The target was a bacterial protein of the MoaD/ThiS family, a group of small sulfur carriers with a ubiquitin-like fold. The site lay across several of its strands and the adjoining loops, where nonpolar side chains sat beside charged ones.

Target sequence: MSTGTATVRVELFGVPQLLTGRRQVEVPGRTLREVAGALAREFPALAGSVVDPATGWINGGYLFVVDGRFTRDPSCPVGPESSVLLVSAQAGGAS

The binder was an antibody Fv, numbered here sequentially along each chain rather than by an antibody scheme.

Starting design: VH: QVQLVQSGAEVKKPGASVKVSCKAFGYTFTSRYIHWVRQAPGQGLEWVGWINPNSGDTNYAQKFQGRVTMTRDTSISTAYMELSRLRSDDTAVYYCARYGNRDSKSYIWGQGTMVTVSS VL: DIQMTQSPSSVSASVGDRVTIACRASESIEVAVNWYQQRPGKAPQLLIYAAYILESGVPSRFSGSGSGTDFTLTINSLQPEDFATYYCQQFYEDPWTFGGGTKLEIK

Co-folded model of the target and the binder:
Amino acid sequence: MSTGTATVRVELFGVPQLLTGRRQVEVPGRTLREVAGALAREFPALAGSVVDPATGWINGGYLFVVDGRFTRDPSCPVGPESSVLLVSAQAGGAS
Amino acid sequence: QVQLVQSGAEVKKPGASVKVSCKAFGYTFTSRYIHWVRQAPGQGLEWVGWINPNSGDTNYAQKFQGRVTMTRDTSISTAYMELSRLRSDDTAVYYCARYGNRDSKSYIWGQGTMVTVSS
Amino acid sequence: DIQMTQSPSSVSASVGDRVTIACRASESIEVAVNWYQQRPGKAPQLLIYAAYILESGVPSRFSGSGSGTDFTLTINSLQPEDFATYYCQQFYEDPWTFGGGTKLEIK
Repeated sequence: MSTGTATVRVELFGVPQLLTGRRQVEVPGRTLREVAGALAREFPALAGSVVDPATGWINGGYLFVVDGRFTRDPSCPVGPESSVLLVSAQAGGAS
Repeated sequence: QVQLVQSGAEVKKPGASVKVSCKAFGYTFTSRYIHWVRQAPGQGLEWVGWINPNSGDTNYAQKFQGRVTMTRDTSISTAYMELSRLRSDDTAVYYCARYGNRDSKSYIWGQGTMVTVSS
Repeated sequence: DIQMTQSPSSVSASVGDRVTIACRASESIEVAVNWYQQRPGKAPQLLIYAAYILESGVPSRFSGSGSGTDFTLTINSLQPEDFATYYCQQFYEDPWTFGGGTKLEIK
């Protein structure tokens, strides 16, 4: 039935895509906070730059979009059928 | 394959209510929010609100608060939007939409339901 | 509510032209803007997601840019099938709001 730990497909855009070299990744997590932590653990390049190690959450230059909805809620539930995007908040960089 | 099919056009008098249905096909109905958006003839798009089909939670644009009710029946994979105390400026095509399939960010839109409010 | 102001309201252009459509948000919405194309009698279709992400199947002549309050949709080398109305839409917060639209007419 279940294969054990469910994974969430996260599509990466902007700086997260550049730092990982990946367009998409699969990580465990039942909430966005858990997904953010898993991203930082699996992709060390994201730790510090994209995910703040002090808070365990994404830095202010980034945002999640879940199933087409912008959210800042770390407790937002996610699962294998969720569409999760991690995007840079500025497409050409900040000045 | 993924498809939203809406109920047919309605003609209503001012003060009446209308209930538009949106039946979902080809996916797990409770896995995506259903949004409702309307477009008056010759005008732009206006968001009415959303329903989470899993929980039944809703959120409505303030101008519709108190007049709109969004519900769903998960046993038949159908969302509903009911608008009460209709006025002539509620005349519009009403669309339901959900976030697209796993390979697309595009919203999947119903075909639209024309609601005409006239005395 | 966040107001989206779109300009121009209409534009006439020739095949091969570069067309730029602007959208301004009343407050910072970061990159939380989508761009849609709508043909008469049809539902809107997504072109650009989150300011700069090209939707699958959309020709590369379409591009989006901007962040904060000022956003641009660009069509490079306009084609006859691009005749339609274009809308921006913010998804930064509820209620989601749309720009007033830009009708693109081919000369």

Nothing here rests on measurement: structures and outcomes alike were computed.

In the starting model, the heavy chain made mostly polar contacts. Heavy Arg32, Asp103 and Lys105 formed salt bridges with target Asp67, Arg9 and Glu11, respectively, while heavy Tyr33 and Trp50 lay against target Arg69. The light chain covered the nonpolar target residues Phe13, Val65, Phe70 and Leu85. Each mutant was made from, and compared with, the best design so far, called the template.

## Mutant 1: heavy 31 and 33, light 30 and 92

With heavy Ser31→Asp and Tyr33→Thr and light Glu30→Asp and Tyr92→Thr, interaction with the target was predicted to be disfavoured. No reliable pose emerged. In the template, heavy Tyr33 and light Tyr92 had rested on target Arg69 and Phe70, light Glu30 had paired with target Arg72, and heavy Ser31 had grazed target Asp67 and Glu81. Lost rings, a shortened acid or a new negative charge near acidic residues could each have been responsible. The template was unchanged.

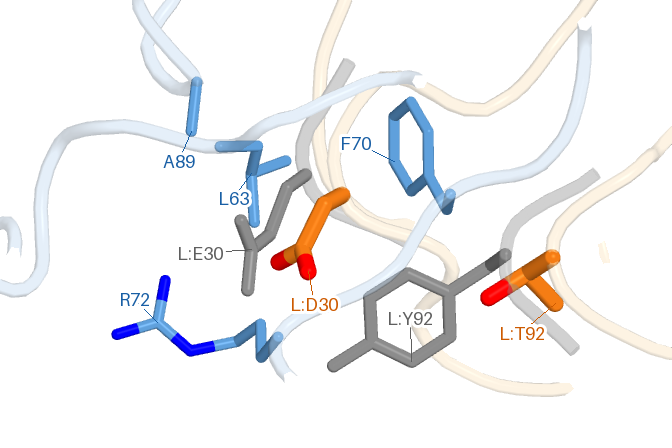
Light Glu30→Asp and Tyr92→Thr, with old side chains in gray and new ones in orange, beside target Leu63, Phe70, Arg72 and Ala89 in blue. Dashes in these pictures mark polar contacts in a single prediction; some don't hold up in repeat predictions, and the text doesn't count them.

## Mutant 2: heavy 102

Should the binder carry heavy Arg102→Asn, its affinity was expected to fall. This CDR-H3 residue had hydrogen-bonded to target Arg9 through its own backbone, which asparagine could in principle also do. The mutant could not be placed with confidence, and the contacts left the decline unexplained. The swap was dropped.

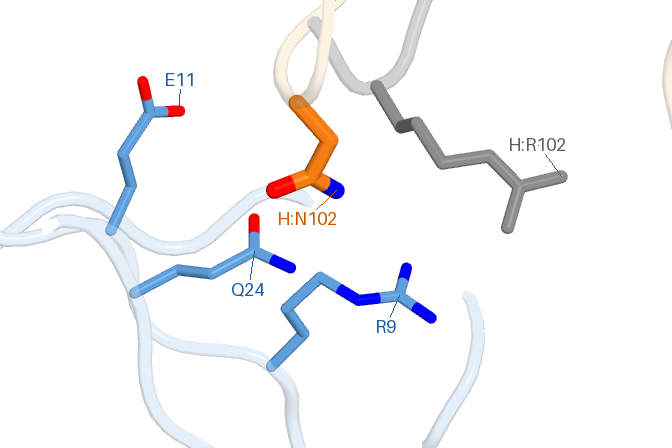
Heavy Arg102→Asn near target Arg9, Glu11 and Gln24, with the old binder laid onto the new pose.

## Mutant 3: heavy 31 and 33, light 52 and 92

The computed effect of heavy Ser31→Arg and Tyr33→Trp with light Tyr52→Pro and Tyr92→Asp was negative, and none was kept. Again the pose was uncertain. Light Tyr52, in CDR-L2, had bonded to the backbone of target Ser88 and leaned on target Ala91. Its ring disappeared along with that of light Tyr92, while both heavy positions grew bulkier, so no single swap could be blamed.

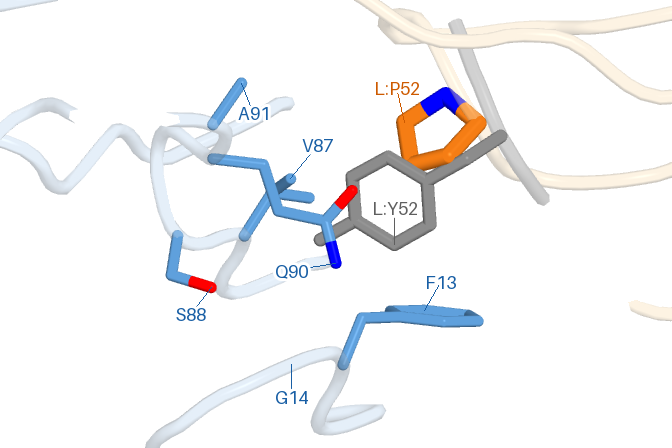
Light Tyr52→Pro beside target Phe13, Gly14, Val87, Ser88, Gln90 and Ala91.

## Mutant 4: light 96

Set against the template, the predicted affinity of light Trp96→Tyr came out far ahead. The tryptophan, in CDR-L3, had made no lasting contact, whereas tyrosine lay against target Arg69 and hydrogen-bonded to it. A phenolic hydroxyl can accept a hydrogen bond from arginine, which the indole nitrogen cannot, and this may have helped in this particular template. The mutant became the new template.

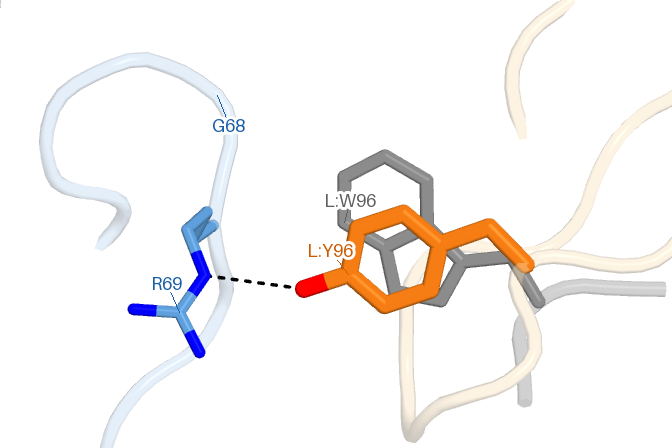
Light Trp96→Tyr beside target Gly68 and Arg69.

## Mutant 5: heavy 103

Under heavy Asp103→Lys, the modelled interaction was essentially unaffected. The CDR-H3 aspartate had formed a salt bridge with target Arg9, which the lysine merely brushed, and light Tyr96 also stopped packing against target Arg69. Tolerance of a full charge reversal suggested that the bridge contributed little, as is common for ion pairs exposed to water. The template kept its aspartate.

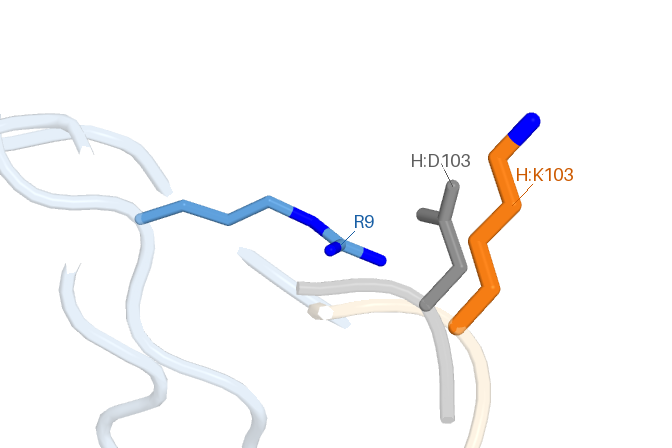
Heavy Asp103→Lys beside target Arg9.

## Mutant 6: heavy 103

Were the binder to carry heavy Asp103→Thr, its affinity was predicted to hold roughly steady. Threonine gave up the bridge to target Arg9 and found no other partner. Elsewhere, light Asp94 gained a salt bridge to target Arg69, and heavy Tyr99 lost its packing against target Ser83. The bridge to Arg9 again appeared dispensable, but the swap was not adopted.

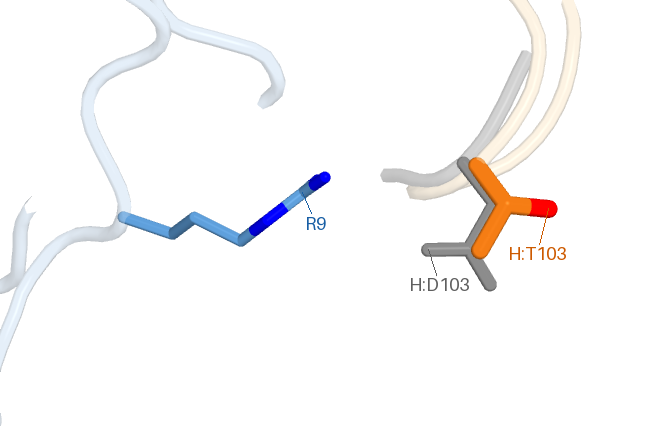
Heavy Asp103→Thr beside target Arg9.

## Mutant 7: light 49

The predicted effect of light Tyr49→Phe on binding was positive. In the template this framework tyrosine had rested on target Leu85; phenylalanine kept that contact and also reached target Phe13. Removing the hydroxyl plausibly suited such a nonpolar patch, where a buried polar group would shed water for little return. Although heavy Arg102 lost a hydrogen bond to the backbone of target Pro80, the mutant became the template.

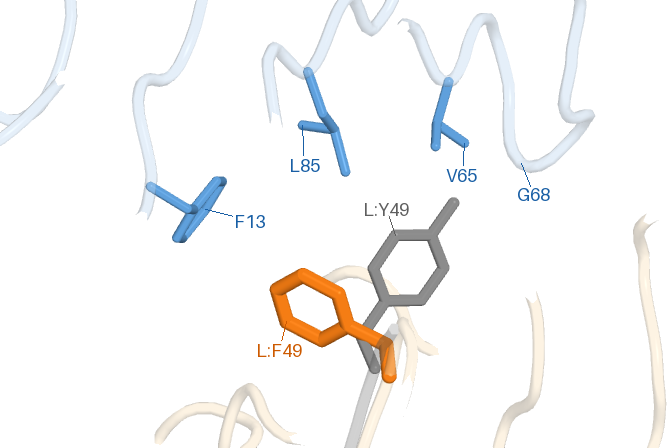
Light Tyr49→Phe among target Phe13, Val65, Gly68 and Leu85.

## Mutant 8: light 91

In computed affinity, light Phe91→Thr came out far behind the template. The CDR-L3 phenylalanine had packed against target Val65 and Phe70, and its backbone had bonded to that of Phe70. The mutant yielded no dependable pose. A small, branched, polar side chain probably could not cover the hydrophobic surface that the ring had occupied, and phenylalanine stayed.

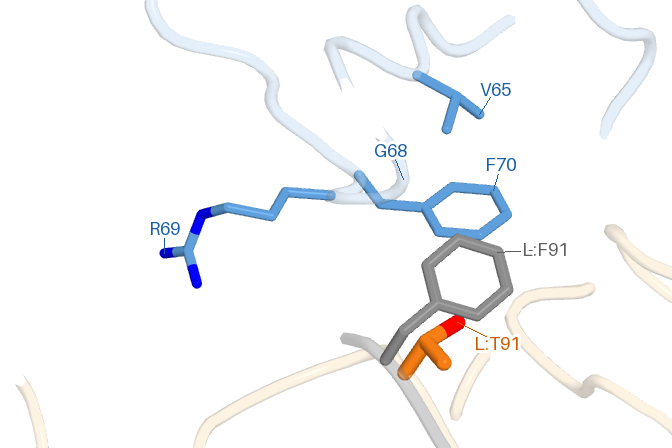
Light Phe91→Thr beside target Val65, Gly68, Arg69 and Phe70.

## Mutant 9: heavy 31, 101 and 102, light 32

With heavy Ser31→Val, Asn101→Ser and Arg102→Pro and light Ala32→Val, interaction was predicted to be favoured. Light Val32, in CDR-L1, reached target Phe70, which alanine had not. Heavy Pro102 made no stable contact, but it removed a positive charge that in this template had sat close to target Arg9. Heavy Val31 only skimmed target Asp67 and Glu81, and heavy position 101 had no steady partner before or after.

Heavy Tyr99 also gained a hydrogen bond to target Ser83, while light Tyr96 lost its packing against target Arg69. Added nonpolar contact and relief of repulsion were both plausible causes, though no swap was tested alone. All four entered the template.

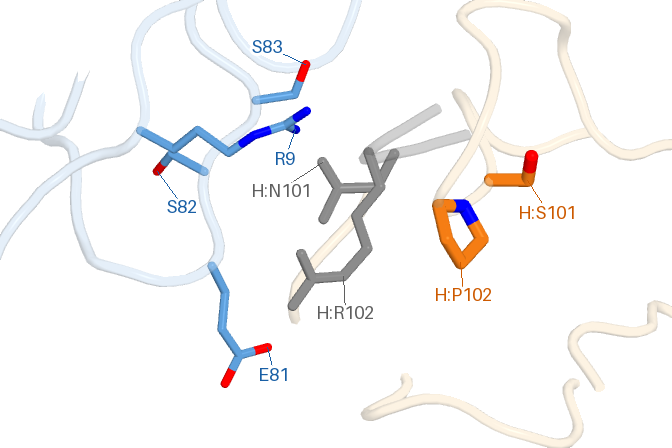
Heavy Arg102→Pro and Asn101→Ser near target Arg9, Glu81, Ser82 and Ser83.

## Mutant 10: heavy 107

Should the binder carry heavy Tyr107→His, its affinity was expected to fall steeply. The CDR-H3 tyrosine had only grazed target Gly68, and histidine made no persistent contact. The larger change was at heavy Tyr99, which lost its packing against target Asp67 and Gly68 and its hydrogen bond to target Ser83. Heavy Tyr107 therefore seemed to act as a support for the loop, and it was retained.

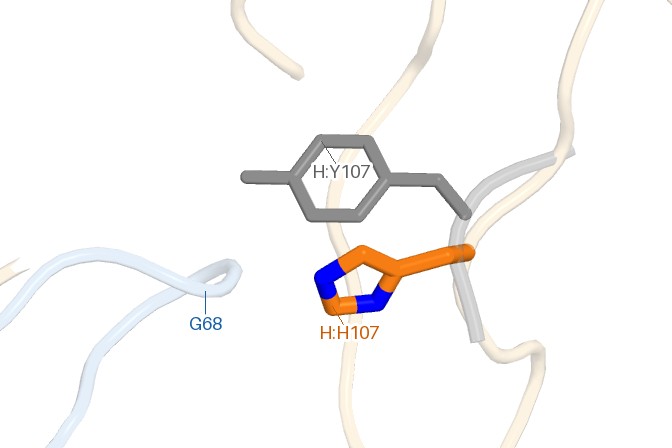
Heavy Tyr107→His beside target Gly68.

## Mutant 11: light 96

The modelled effect of light Tyr96→Trp, a return to the starting residue, was about neutral. The hydrogen bond to target Arg69 vanished, as did the salt bridge from light Asp94 to the same arginine. The contacts did not explain why undoing a large gain cost so little. The swaps adopted in between may have made the interface less reliant on this position. Tyrosine remained in the template.

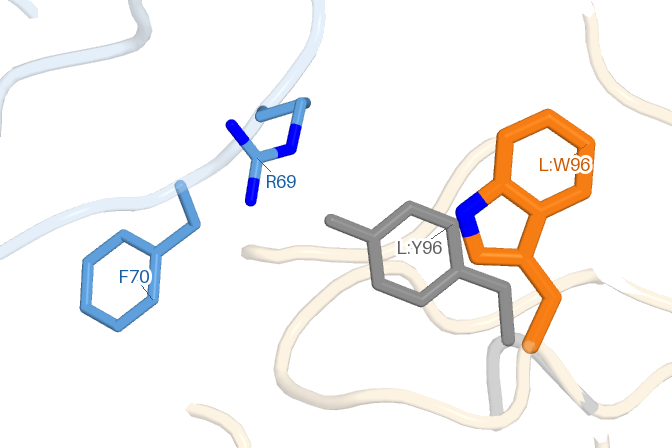
Light Tyr96→Trp beside target Arg69 and Phe70.

## Mutant 12: light 52

Set against the template, the predicted affinity of light Tyr52→His came out far behind. Tyrosine had lain on target Val87 and bonded to the backbone of target Ser88, whereas histidine scarcely reached Ser88. Light Phe49 also lost contact with target Val65. The smaller, more polar ring apparently could not supply the same packing and reach, and it was not kept.

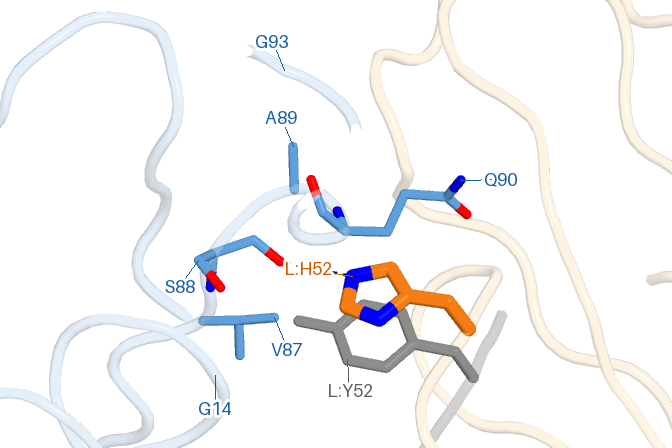
Light Tyr52→His near target Gly14, Val87, Ser88, Ala89 and Gln90.

## Mutant 13: light 52

Under light Tyr52→Asn, interaction was computed to be strongly disfavoured. Asparagine held neither target Val87 nor Ser88, and the salt bridge between light Asp94 and target Arg69 was lost too. Together with the histidine result, this suggested that hydrogen-bonding ability was of little use here without the length and surface of a large ring. The template stood.

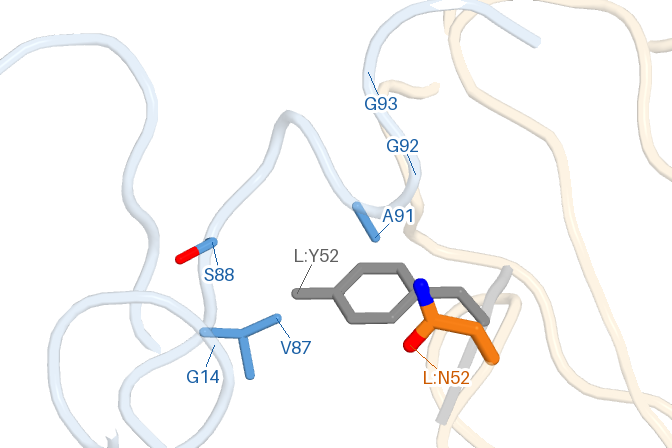
Light Tyr52→Asn near target Gly14, Val87, Ser88, Ala91 and Gly92.

## Mutant 14: heavy 50 and 105, light 52 and 96

Were the binder to carry heavy Trp50→Gly and Lys105→Leu with light Tyr52→Trp and Tyr96→Asn, its affinity was predicted to fall. Light Trp52 kept the bond to the backbone of target Ser88 and exchanged target Val87 for Phe13, Gly14, Gln90 and Ala91. Heavy Gly50, however, no longer covered target Arg69, and light Asn96 hardly met it. Heavy Leu105 lost both the salt bridge to target Glu11 and the packing against target Leu85.

Heavy Arg32 also ceased to pack against target Asp67, and heavy Tyr99 lost its bond to target Ser83. These losses may have masked a workable tryptophan at light 52, but that swap was never isolated. None was carried forward.

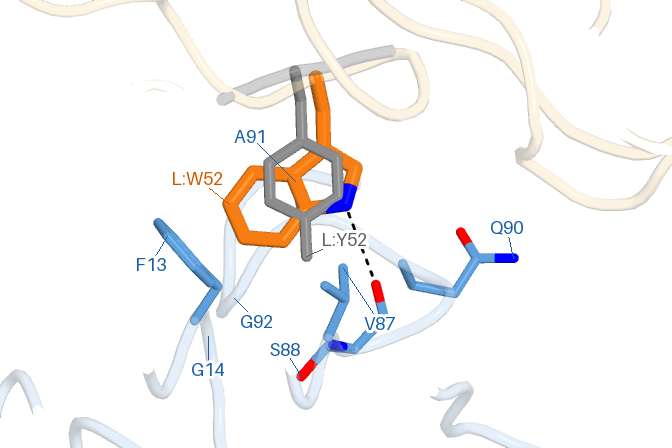
Light Tyr52→Trp among target Phe13, Gly14, Val87, Ser88, Gln90 and Ala91.

## Mutant 15: heavy 99

The predicted effect of heavy Tyr99→Thr on binding was negative. The CDR-H3 tyrosine had spanned target Asp67, Gly68 and Ser83, hydrogen-bonding to the last, while threonine offered only a bond to the backbone of Asp67. The salt bridges from heavy Lys105 to target Glu11 and from light Asp94 to target Arg69 also disappeared. The new bond apparently could not replace the broad contact of the ring, and tyrosine was kept.

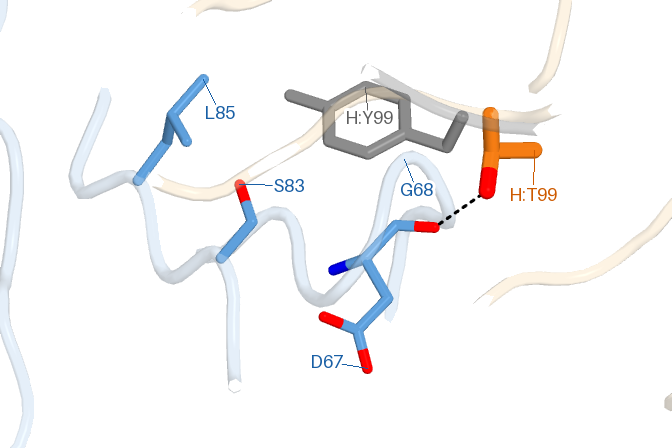
Heavy Tyr99→Thr beside target Asp67, Gly68, Ser83 and Leu85.

## The resulting design

The best design carried heavy Ser31→Val, Asn101→Ser and Arg102→Pro with light Ala32→Val, Tyr49→Phe and Trp96→Tyr. Its predicted binding was far better than that of the start, and its interface was modelled with confidence.

Final design: VH: QVQLVQSGAEVKKPGASVKVSCKAFGYTFTVRYIHWVRQAPGQGLEWVGWINPNSGDTNYAQKFQGRVTMTRDTSISTAYMELSRLRSDDTAVYYCARYGSPDSKSYIWGQGTMVTVSS VL: DIQMTQSPSSVSASVGDRVTIACRASESIEVVVNWYQQRPGKAPQLLIFAAYILESGVPSRFSGSGSGTDFTLTINSLQPEDFATYYCQQFYEDPYTFGGGTKLEIK

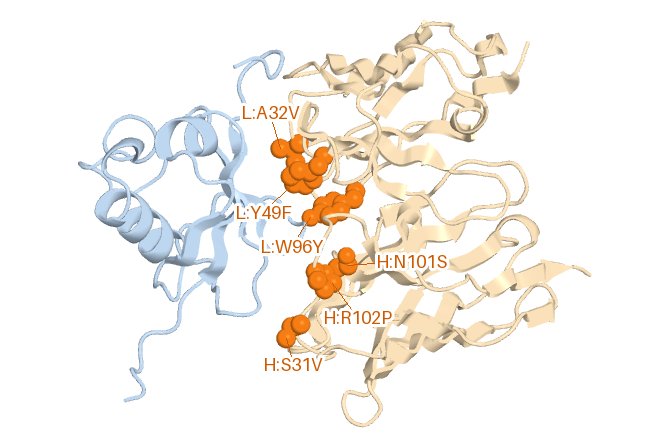
The whole final complex, with the target in pale blue, the binder in pale orange and the side chains that differ from the start as orange spheres.

## What the target wanted from a binder

The predictions favoured large rings over the target's nonpolar surface: phenylalanine at light 91 against target Val65 and Phe70, phenylalanine rather than tyrosine at light 49 beside target Leu85, and tyrosine at light 52, long enough to cover target Val87 and bond to the backbone of Ser88. On the heavy chain they favoured Tyr99 across target Asp67, Gly68 and Ser83, with Tyr107 as its apparent support.

Other preferences were less certain. Tyrosine at light 96, facing target Arg69, helped greatly in one template and mattered little in another. Valine at light 32 and the removal of heavy Arg102 from beside target Arg9 were favoured only within a group of swaps. The final model also kept heavy Tyr33 and Trp50 on target Arg69, light Tyr92 on target Phe70, and salt bridges from heavy Arg32, heavy Lys105 and light Glu30 to target Asp67, Glu11 and Arg72, though none of these was tested alone. Heavy 103 needed no particular charge.

Above all, the predictions argued against putting smaller, polar side chains in place of the rings at light 52 and 91 and heavy 99 and 107, even where a ring made little direct contact with the target.